A methionine lies at the centre of the binding site on this DUF86 domain-containing protein from Cyanobacteriota, within a nonpolar helical patch bordered by charged side chains.

Target sequence: MYDRSLILELLLEVEEAIRRIERRFEDIAQPDDFMASDEGIDRLDAISMMLIAISENIRRIHKIVGDELFDRYPDVNWSDVKGIRNILAHDYFDIDPEEVYQICSTDIAVLKRELEKMRYDIFQA

The starting design is a 64-residue minibinder: MSPEEIRRIYIEMIREAPNRRERRELFRELFQLYLEMLKESDDSREVVLVLMRAAEEVLEIEEQ

The two are predicted to dock like this:
């Protein structure tokens, strides 16, 4: 039996980080928009911080709940989510805007959907 | 020095910096400090929360 209160807090933090990514991605129509202005660069930096936050919280949740729970949501590549931290930490601010654009444009929606299912499954019958 | 104390120091330096390029450089230094803390910490949650708060504060400064 794992600490459901802590898991909920960690999930809600991930959901908030996703909302901030979505807000900062709203005006980005193509990868090059990130580098086209100071505002775009600031958004890229902020989104990257939120990706680190997501990766860290998911790693911590996984450590608490184990593989069995995460294997129930195979539409997300959990290894890729947890690996974002290592990629960003290794090559700090040498981040490829095309990679961030791909994550924001497609992968975030899948993650959001599957985390909502996970939260529902943990806290609802 | 705690993640919260580091945030306060860097946010103050960012508020006082003369231009956007210098503010960005300071924010990126702060981020690097947090990445190092995440590598070393058994309890990453405080670092994550402070990181999320710092990112929003910097964006608010730039929007002023």
């Amino acid at each position: 039996m794992y600490d459901r209160s802590l898991i909920l807090e960690l999930l809600l933090e991930v959901e908030e980080a996703i909302r901030r990514i979505e807000r900062r991605f709203e005006d980005i129509a193509q990868p090059d928009d990130f580098m086209a202005s100071d505002e775009g660069i600031d958004r890229l930096d902020a989104i990257s911080m939120m990706l680190i936050a997501i990766s860290e919280n998911i790693r911590r949740i996984h450590k608490i709940v184990g593989d069995e729970l995460f294997d129930r949501y195979p539409d997300v590549n959990w290894s890729d989510v947890k690996g974002i931290r290592n990629i960003l930490a290794h090559d700090y601010f040498d981040i490829d805007p095309e990679e961030v654009y791909q994550i924001c444009s497609t992968d975030i929606a899948v993650l959001k959907r599957e985390l909502e299912k996970m939260r529902y499954d943990i806290f609802q019958a | 020095m705690s993640p919260e104390e580091i945030r306060r120091i860097y946010i103050e330096m960012i508020r006082e910096a003369p231009n956007r390029r210098e503010r960005r450089e300071l924010f990126r230094e702060l981020f690097q400090l947090y990445l190092e803390m995440l590598k070393e910490s058994d309890d990453s949650r405080e670092v994550v929360l402070v990181l999320m708060r710092a990112a929003e504060e910097v964006l608010e400064i730039e929007e002023q």

Its second and third helices flank the target's Met49. Each round mutates the template, meaning the best design so far, and is judged against it. Residues belong to the binder unless assigned to the target. All structures are modelled, and their effects on binding are predictions that no experiment has tested.

Round 1 applies R28Q to a helix 2 arginine that forms a salt bridge with target Asp45. The calculation disfavors it. Gln28 still lies against target Tyr92 and Phe93, but the bridge is gone, and Arg24 abandons its own bridges to take over that aspartate, suggesting that both arginines are useful.

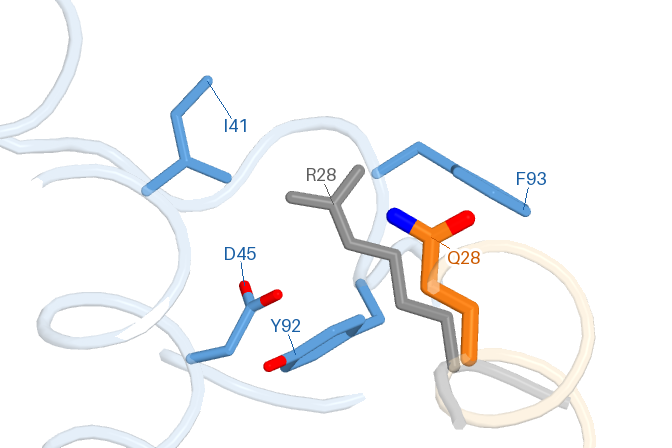
R28Q near target Asp45, Tyr92 and Phe93, with the old side chain gray, the new one orange and target residues blue. The close-ups each come from a single predicted structure, whose polar contacts are dashed; the text goes by what most predictions agree on, which may be fewer bonds.

Round 2 tests V48A+E62V in helix 3, where Val48 touches target Ala53 and Glu56, and Glu62 sits near the like-charged target Asp42. The pair is disfavored. Val62 now rests on the aspartate, while Ala48 reaches only the alanine. Lost packing may outweigh the relief of repulsion.

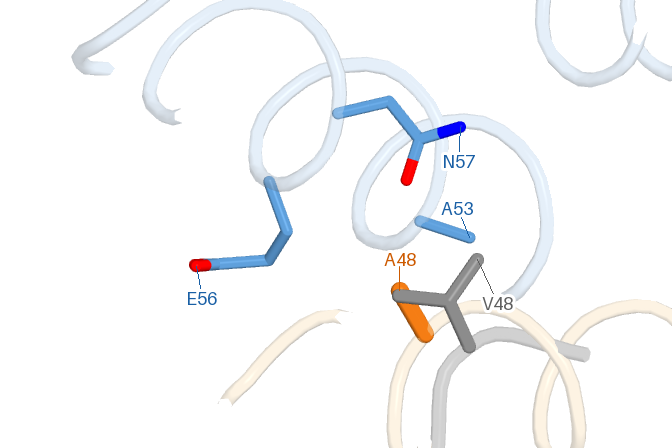
V48A beside target Ala53 and Glu56.

Round 3, Q32M+E56L+L59N, replaces residues that respectively touch target Tyr92, pair with target Arg24, and lie across target Arg24, Asp42 and Ala46. It is strongly disfavored. No reliable binding geometry emerges, so the sacrifice of a salt bridge and of leucine packing is only a possible cause.

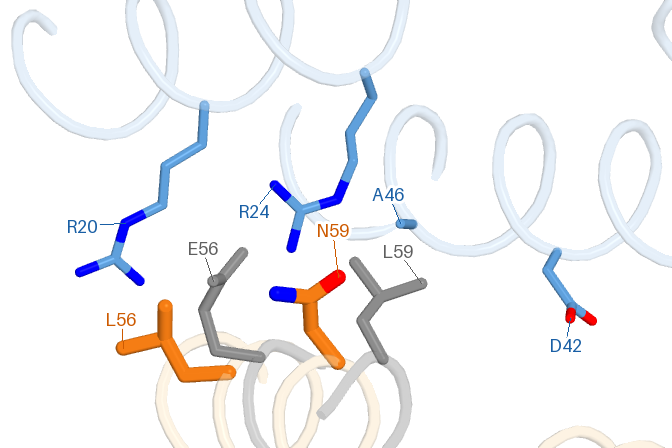
L59N and E56L near target Arg20, Arg24, Asp42 and Ala46.

In round 4, M52V shortens a side chain spanning target Glu16, Ala17, Met50 and Ala53. The calculation disfavors the change. Val52 only grazes target Arg20 and Ala53, and probably leaves the space underfilled in this template.

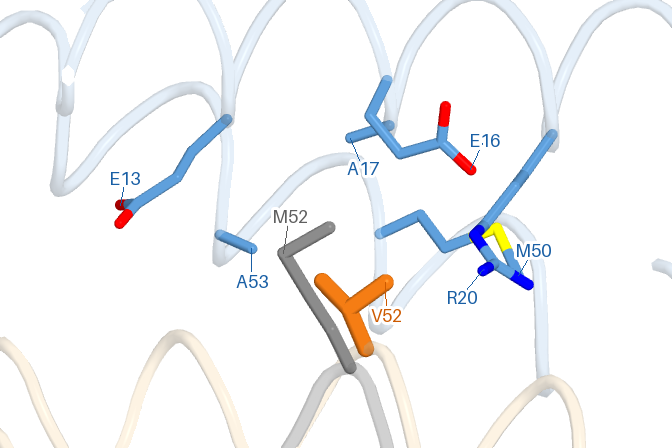
M52V among target Ala17, Arg20, Met50 and Ala53.

Round 5 introduces L38Y+K39M+D42W. Leu38 rests on target Glu56, while Lys39 and the loop residue Asp42 brush target Arg85 and Arg60, respectively. The combination is heavily disfavored, and the binder cannot be placed with confidence. The new aromatic rings may be too bulky for this edge.

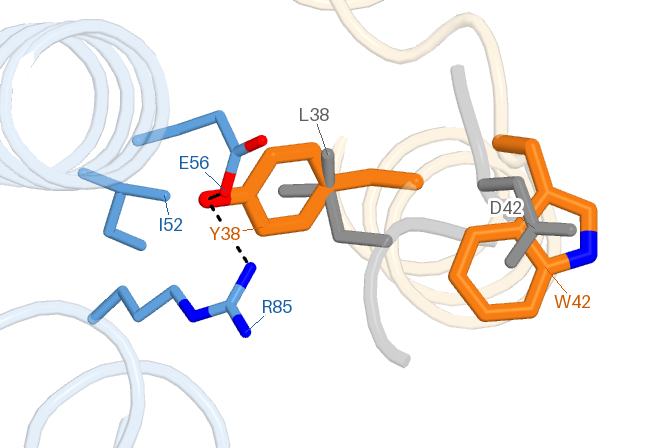
L38Y and D42W near target Ile52, Glu56 and Arg85.

Round 6 combines F31K+L49R+M52V. Phe31 nestles among target Met49, Ile52, Tyr92 and Phe93, Leu49 touches target Glu13, and Met52 packs as before. The calculation strongly disfavors this set. Arg49 bridges to target Glu9 and Glu13, but Val52 again makes little contact and Lys31 retains only target Met49. A charge in the nonpolar patch is a plausible cost, though not isolated here.

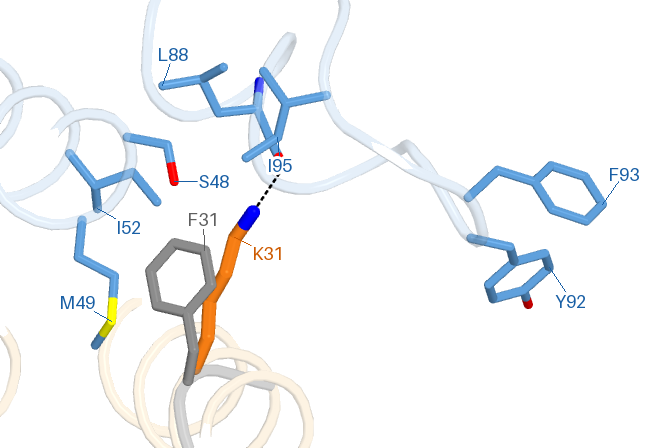
F31K among target Met49, Ile52, Tyr92 and Phe93.

Round 7 makes R20L+L51I+E63D. Arg20 pairs with target Asp42, Leu51 touches target Met49, and Glu63 pairs with target Arg24. The result is strongly disfavored. Ile51 keeps its contact and Leu20 meets target Asp38 and Ile41, but the shorter Asp63 finds no stable partner. The broken salt bridges probably contribute.

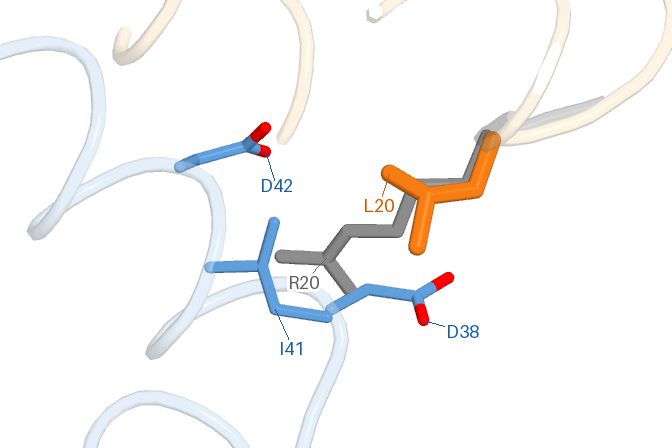
R20L near target Asp38, Ile41 and Asp42, with the old binder superimposed on the new pose.

Round 8, L49R+V58Y, changes the leucine beside target Glu13 and a helix 3 valine with no consistent target contact. The calculation favors the pair, which enters the template. Arg49 forms salt bridges with target Glu9 and Glu13, and Tyr58 hydrogen-bonds to target Asp42. Both longer side chains appear to suit the acidic borders, although their contributions cannot be separated.

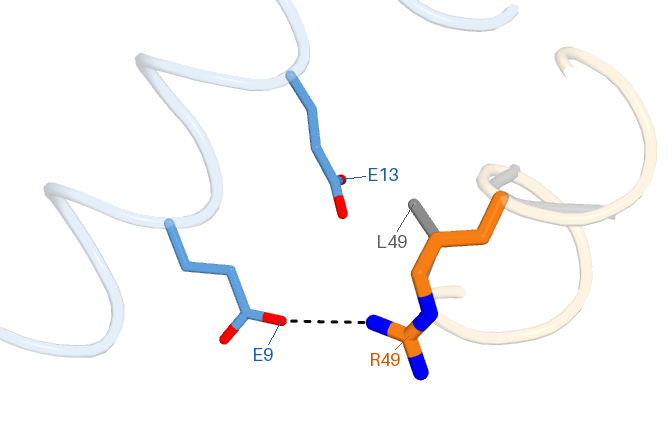
L49R facing target Glu9 and Glu13.

Round 9 returns to M52V, with Met52 still spanning target Glu16, Ala17, Met50 and Ala53. This time it is favored and carried forward. Val52 now sits against target Ala17 and Met50, and Phe27, Leu51 and Ala55 gain nonpolar contacts. The round 8 mutations may let the helix settle closer, so that a smaller residue fits.

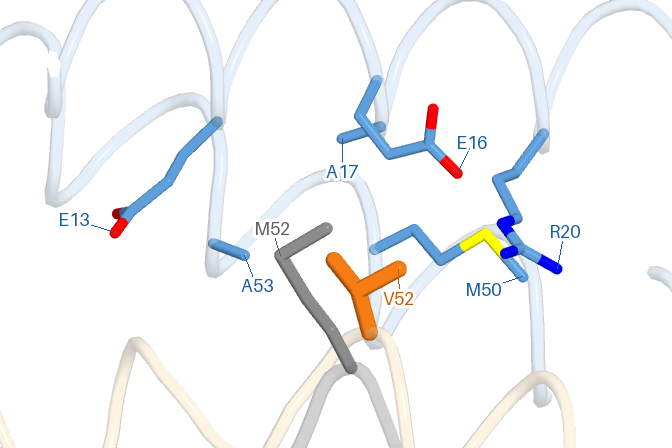
M52V in the updated template, near target Ala17 and Met50.

In round 10, R28E reverses the charge paired with target Asp45. It is strongly disfavored. Glu28 still touches target Phe93 but places a carboxylate beside the aspartate. Repulsion would explain a heavier penalty than neutral glutamine incurs in round 1.

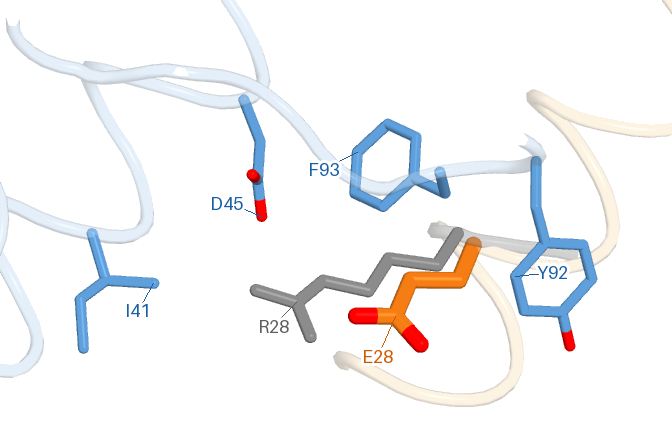
R28E beside target Asp45 and Phe93.

Round 11 tries L51M+R53E. Leu51 contacts target Met49, Ile52 and Ala53, whereas Arg53 has no lasting partner on the target. The calculation is essentially indifferent, and the template stands. Met51 keeps target Met49 and Ile52, and Glu53 skims target Arg20. Similar packing may explain the tie, despite salt bridges lost elsewhere.

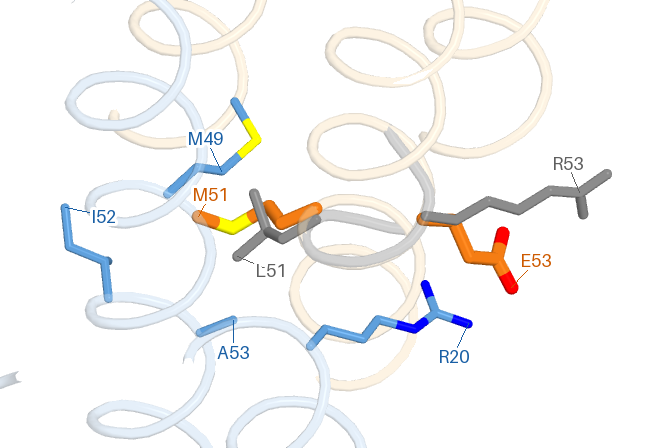
L51M and R53E near target Arg20, Met49 and Ile52.

Round 12, Y34F, removes the hydroxyl from a helix 2 tyrosine in light contact with target Met49. It is disfavored. Phe34 packs against that methionine, but Val52 loses target Ala17 and Met50. The local contacts do not explain the result, though a shift of the binder might.

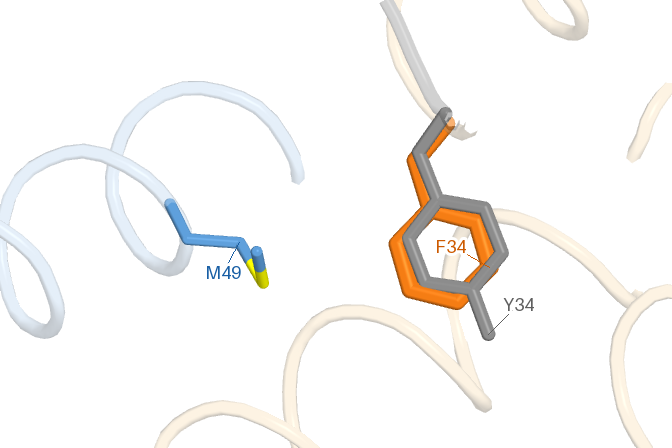
Y34F beside target Met49.

Round 13 applies E63Y to the glutamate paired with target Arg24. The calculation disfavors it by a wide margin. Tyr63 hydrogen-bonds to target Asp42 and the backbone of target Asp38 and Glu39. These additions apparently cannot repay the lost salt bridge and the reduced packing of Leu51 and Val52.

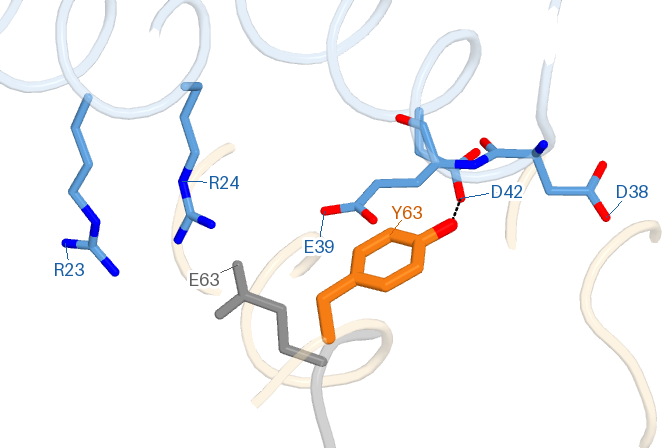
E63Y among target Arg24, Asp38, Glu39 and Asp42.

Round 14 tests F27M+A55Y+E63G. Phe27 and Ala55 both lie against target Ala46 and Met49, and Glu63 bridges to target Arg24. The set is strongly disfavored and yields no trustworthy arrangement of the complex. Tyrosine may crowd a space suited to alanine, while glycine cannot supply the bridge.

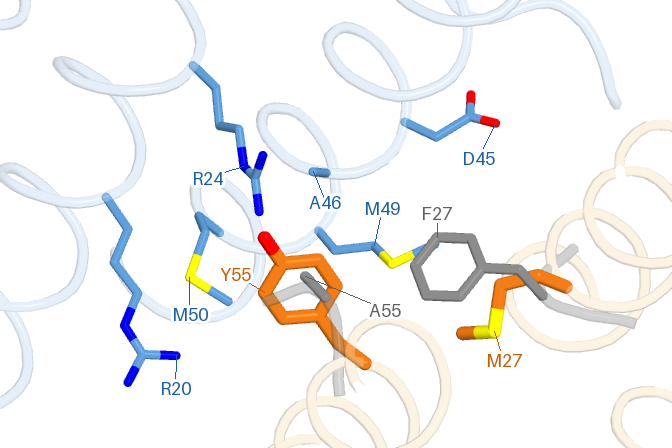
A55Y and F27M near target Ala46, Met49 and Met50.

Round 15 makes F31M+L35M+L38Q along helix 2. Phe31 covers target Ser48, Met49, Ile52 and Phe93, Leu35 touches target Ile52 and Ala89, and Leu38 meets target Glu56 and Arg85. The calculation disfavors it. Met35 preserves its contacts, but Met31 loses target Ser48 and Phe93, and Gln38 lacks the backbone hydrogen bond to target Arg85. A flexible chain probably covers this patch less well than a ring.

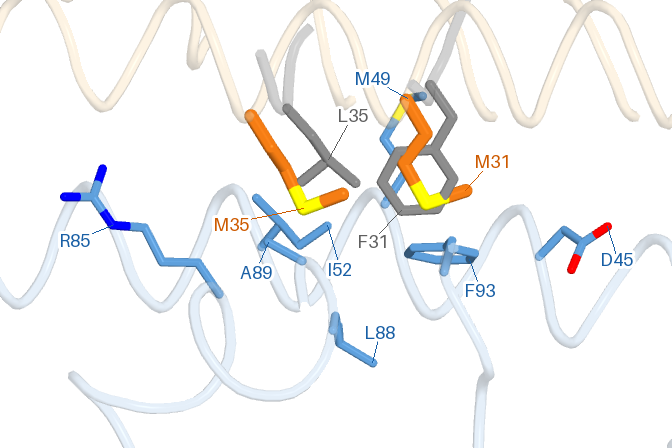
F31M and L35M near target Met49, Ile52, Ala89 and Phe93.

Round 16, F31R+A55K+Y58I, alters residues flanking target Met49 and the tyrosine bonded to target Asp42. It is heavily disfavored, leaving the binder's placement uncertain. Burying charges in the nonpolar centre is a likely cause, and isoleucine also lacks a hydroxyl for the aspartate.

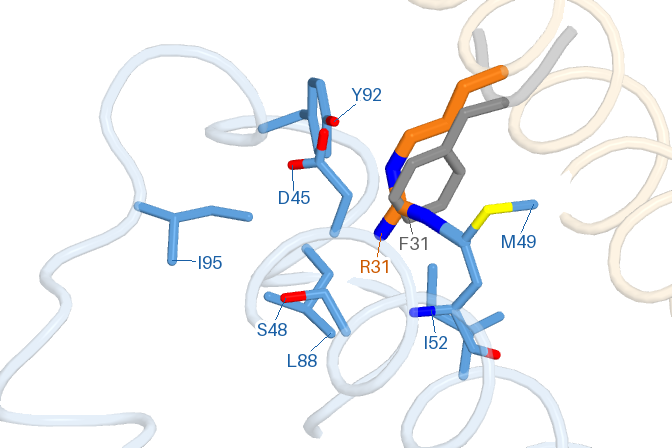
F31R among target Ser48, Met49, Ile52 and Tyr92.

Round 17 introduces K39D+V48A+L51M. Lys39 lightly touches target Arg85 and Ala89, Val48 meets target Ala53 and Glu56, and Leu51 contacts target Met49, Ile52 and Ala53. The calculation favors the combination, which becomes the template. Asp39 forms a salt bridge with target Arg85, Ala48 keeps target Ala53, and Met51 keeps target Met49 and Ile52. Because V48A and L51M appear earlier in combinations that bring no gain, the charge reversal is the likeliest contributor, though it is never tested alone.

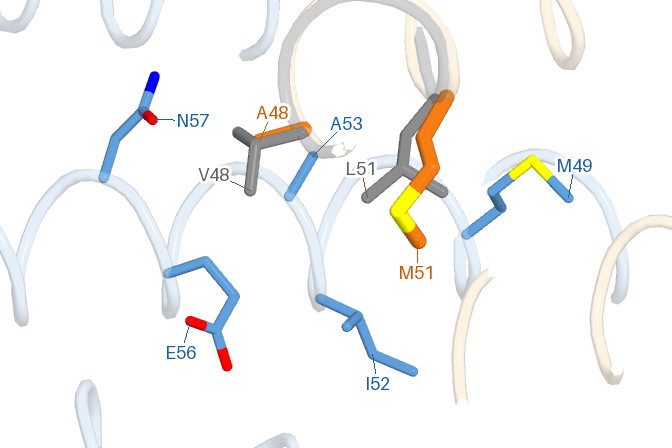
L51M and V48A near target Met49, Ile52, Ala53 and Glu56.

This design, K39D+V48A+L49R+L51M+M52V+V58Y, is the best overall. The calculation strongly favors it over the start, and its interface is predicted with confidence.

Final sequence: MSPEEIRRIYIEMIREAPNRRERRELFRELFQLYLEMLDESDDSREVARVMVRAAEEYLEIEEQ

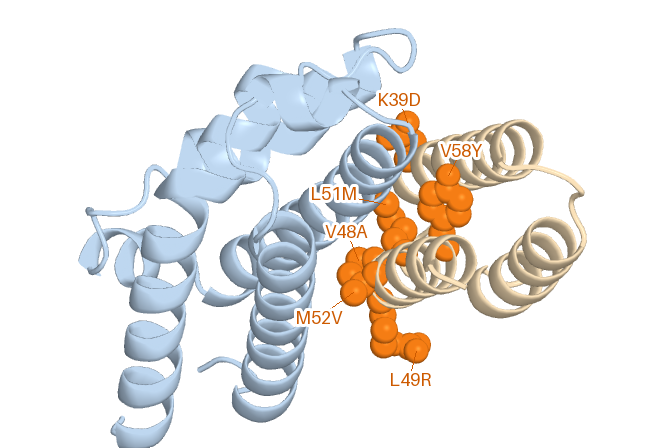
The final complex, with the target pale blue, the binder pale orange and side chains that differ from the start as orange spheres.

Against this target, the predictions favor a nonpolar centre around target Met49, built from aromatic Phe27 and Phe31, leucine or methionine at position 51, and a small Ala55. Tyrosine is preferred to phenylalanine at position 34, and valine at position 52 is favored only once Arg49 and Tyr58 are both present.

Around that centre, they favor complementary polar groups. Arg20, Arg24, Arg28 and the Tyr58 hydroxyl face the target's Asp38, Asp42 and Asp45, while Arg45 and Arg49 face the target's Glu9 and Glu13. Glu56 and Glu63 answer target Arg24, and Asp39 answers target Arg85. The modelled results argue against charge or lost aromatic packing at position 31, bulk at position 55, and giving up the salt bridges at positions 28 and 63, even in exchange for new hydrogen bonds.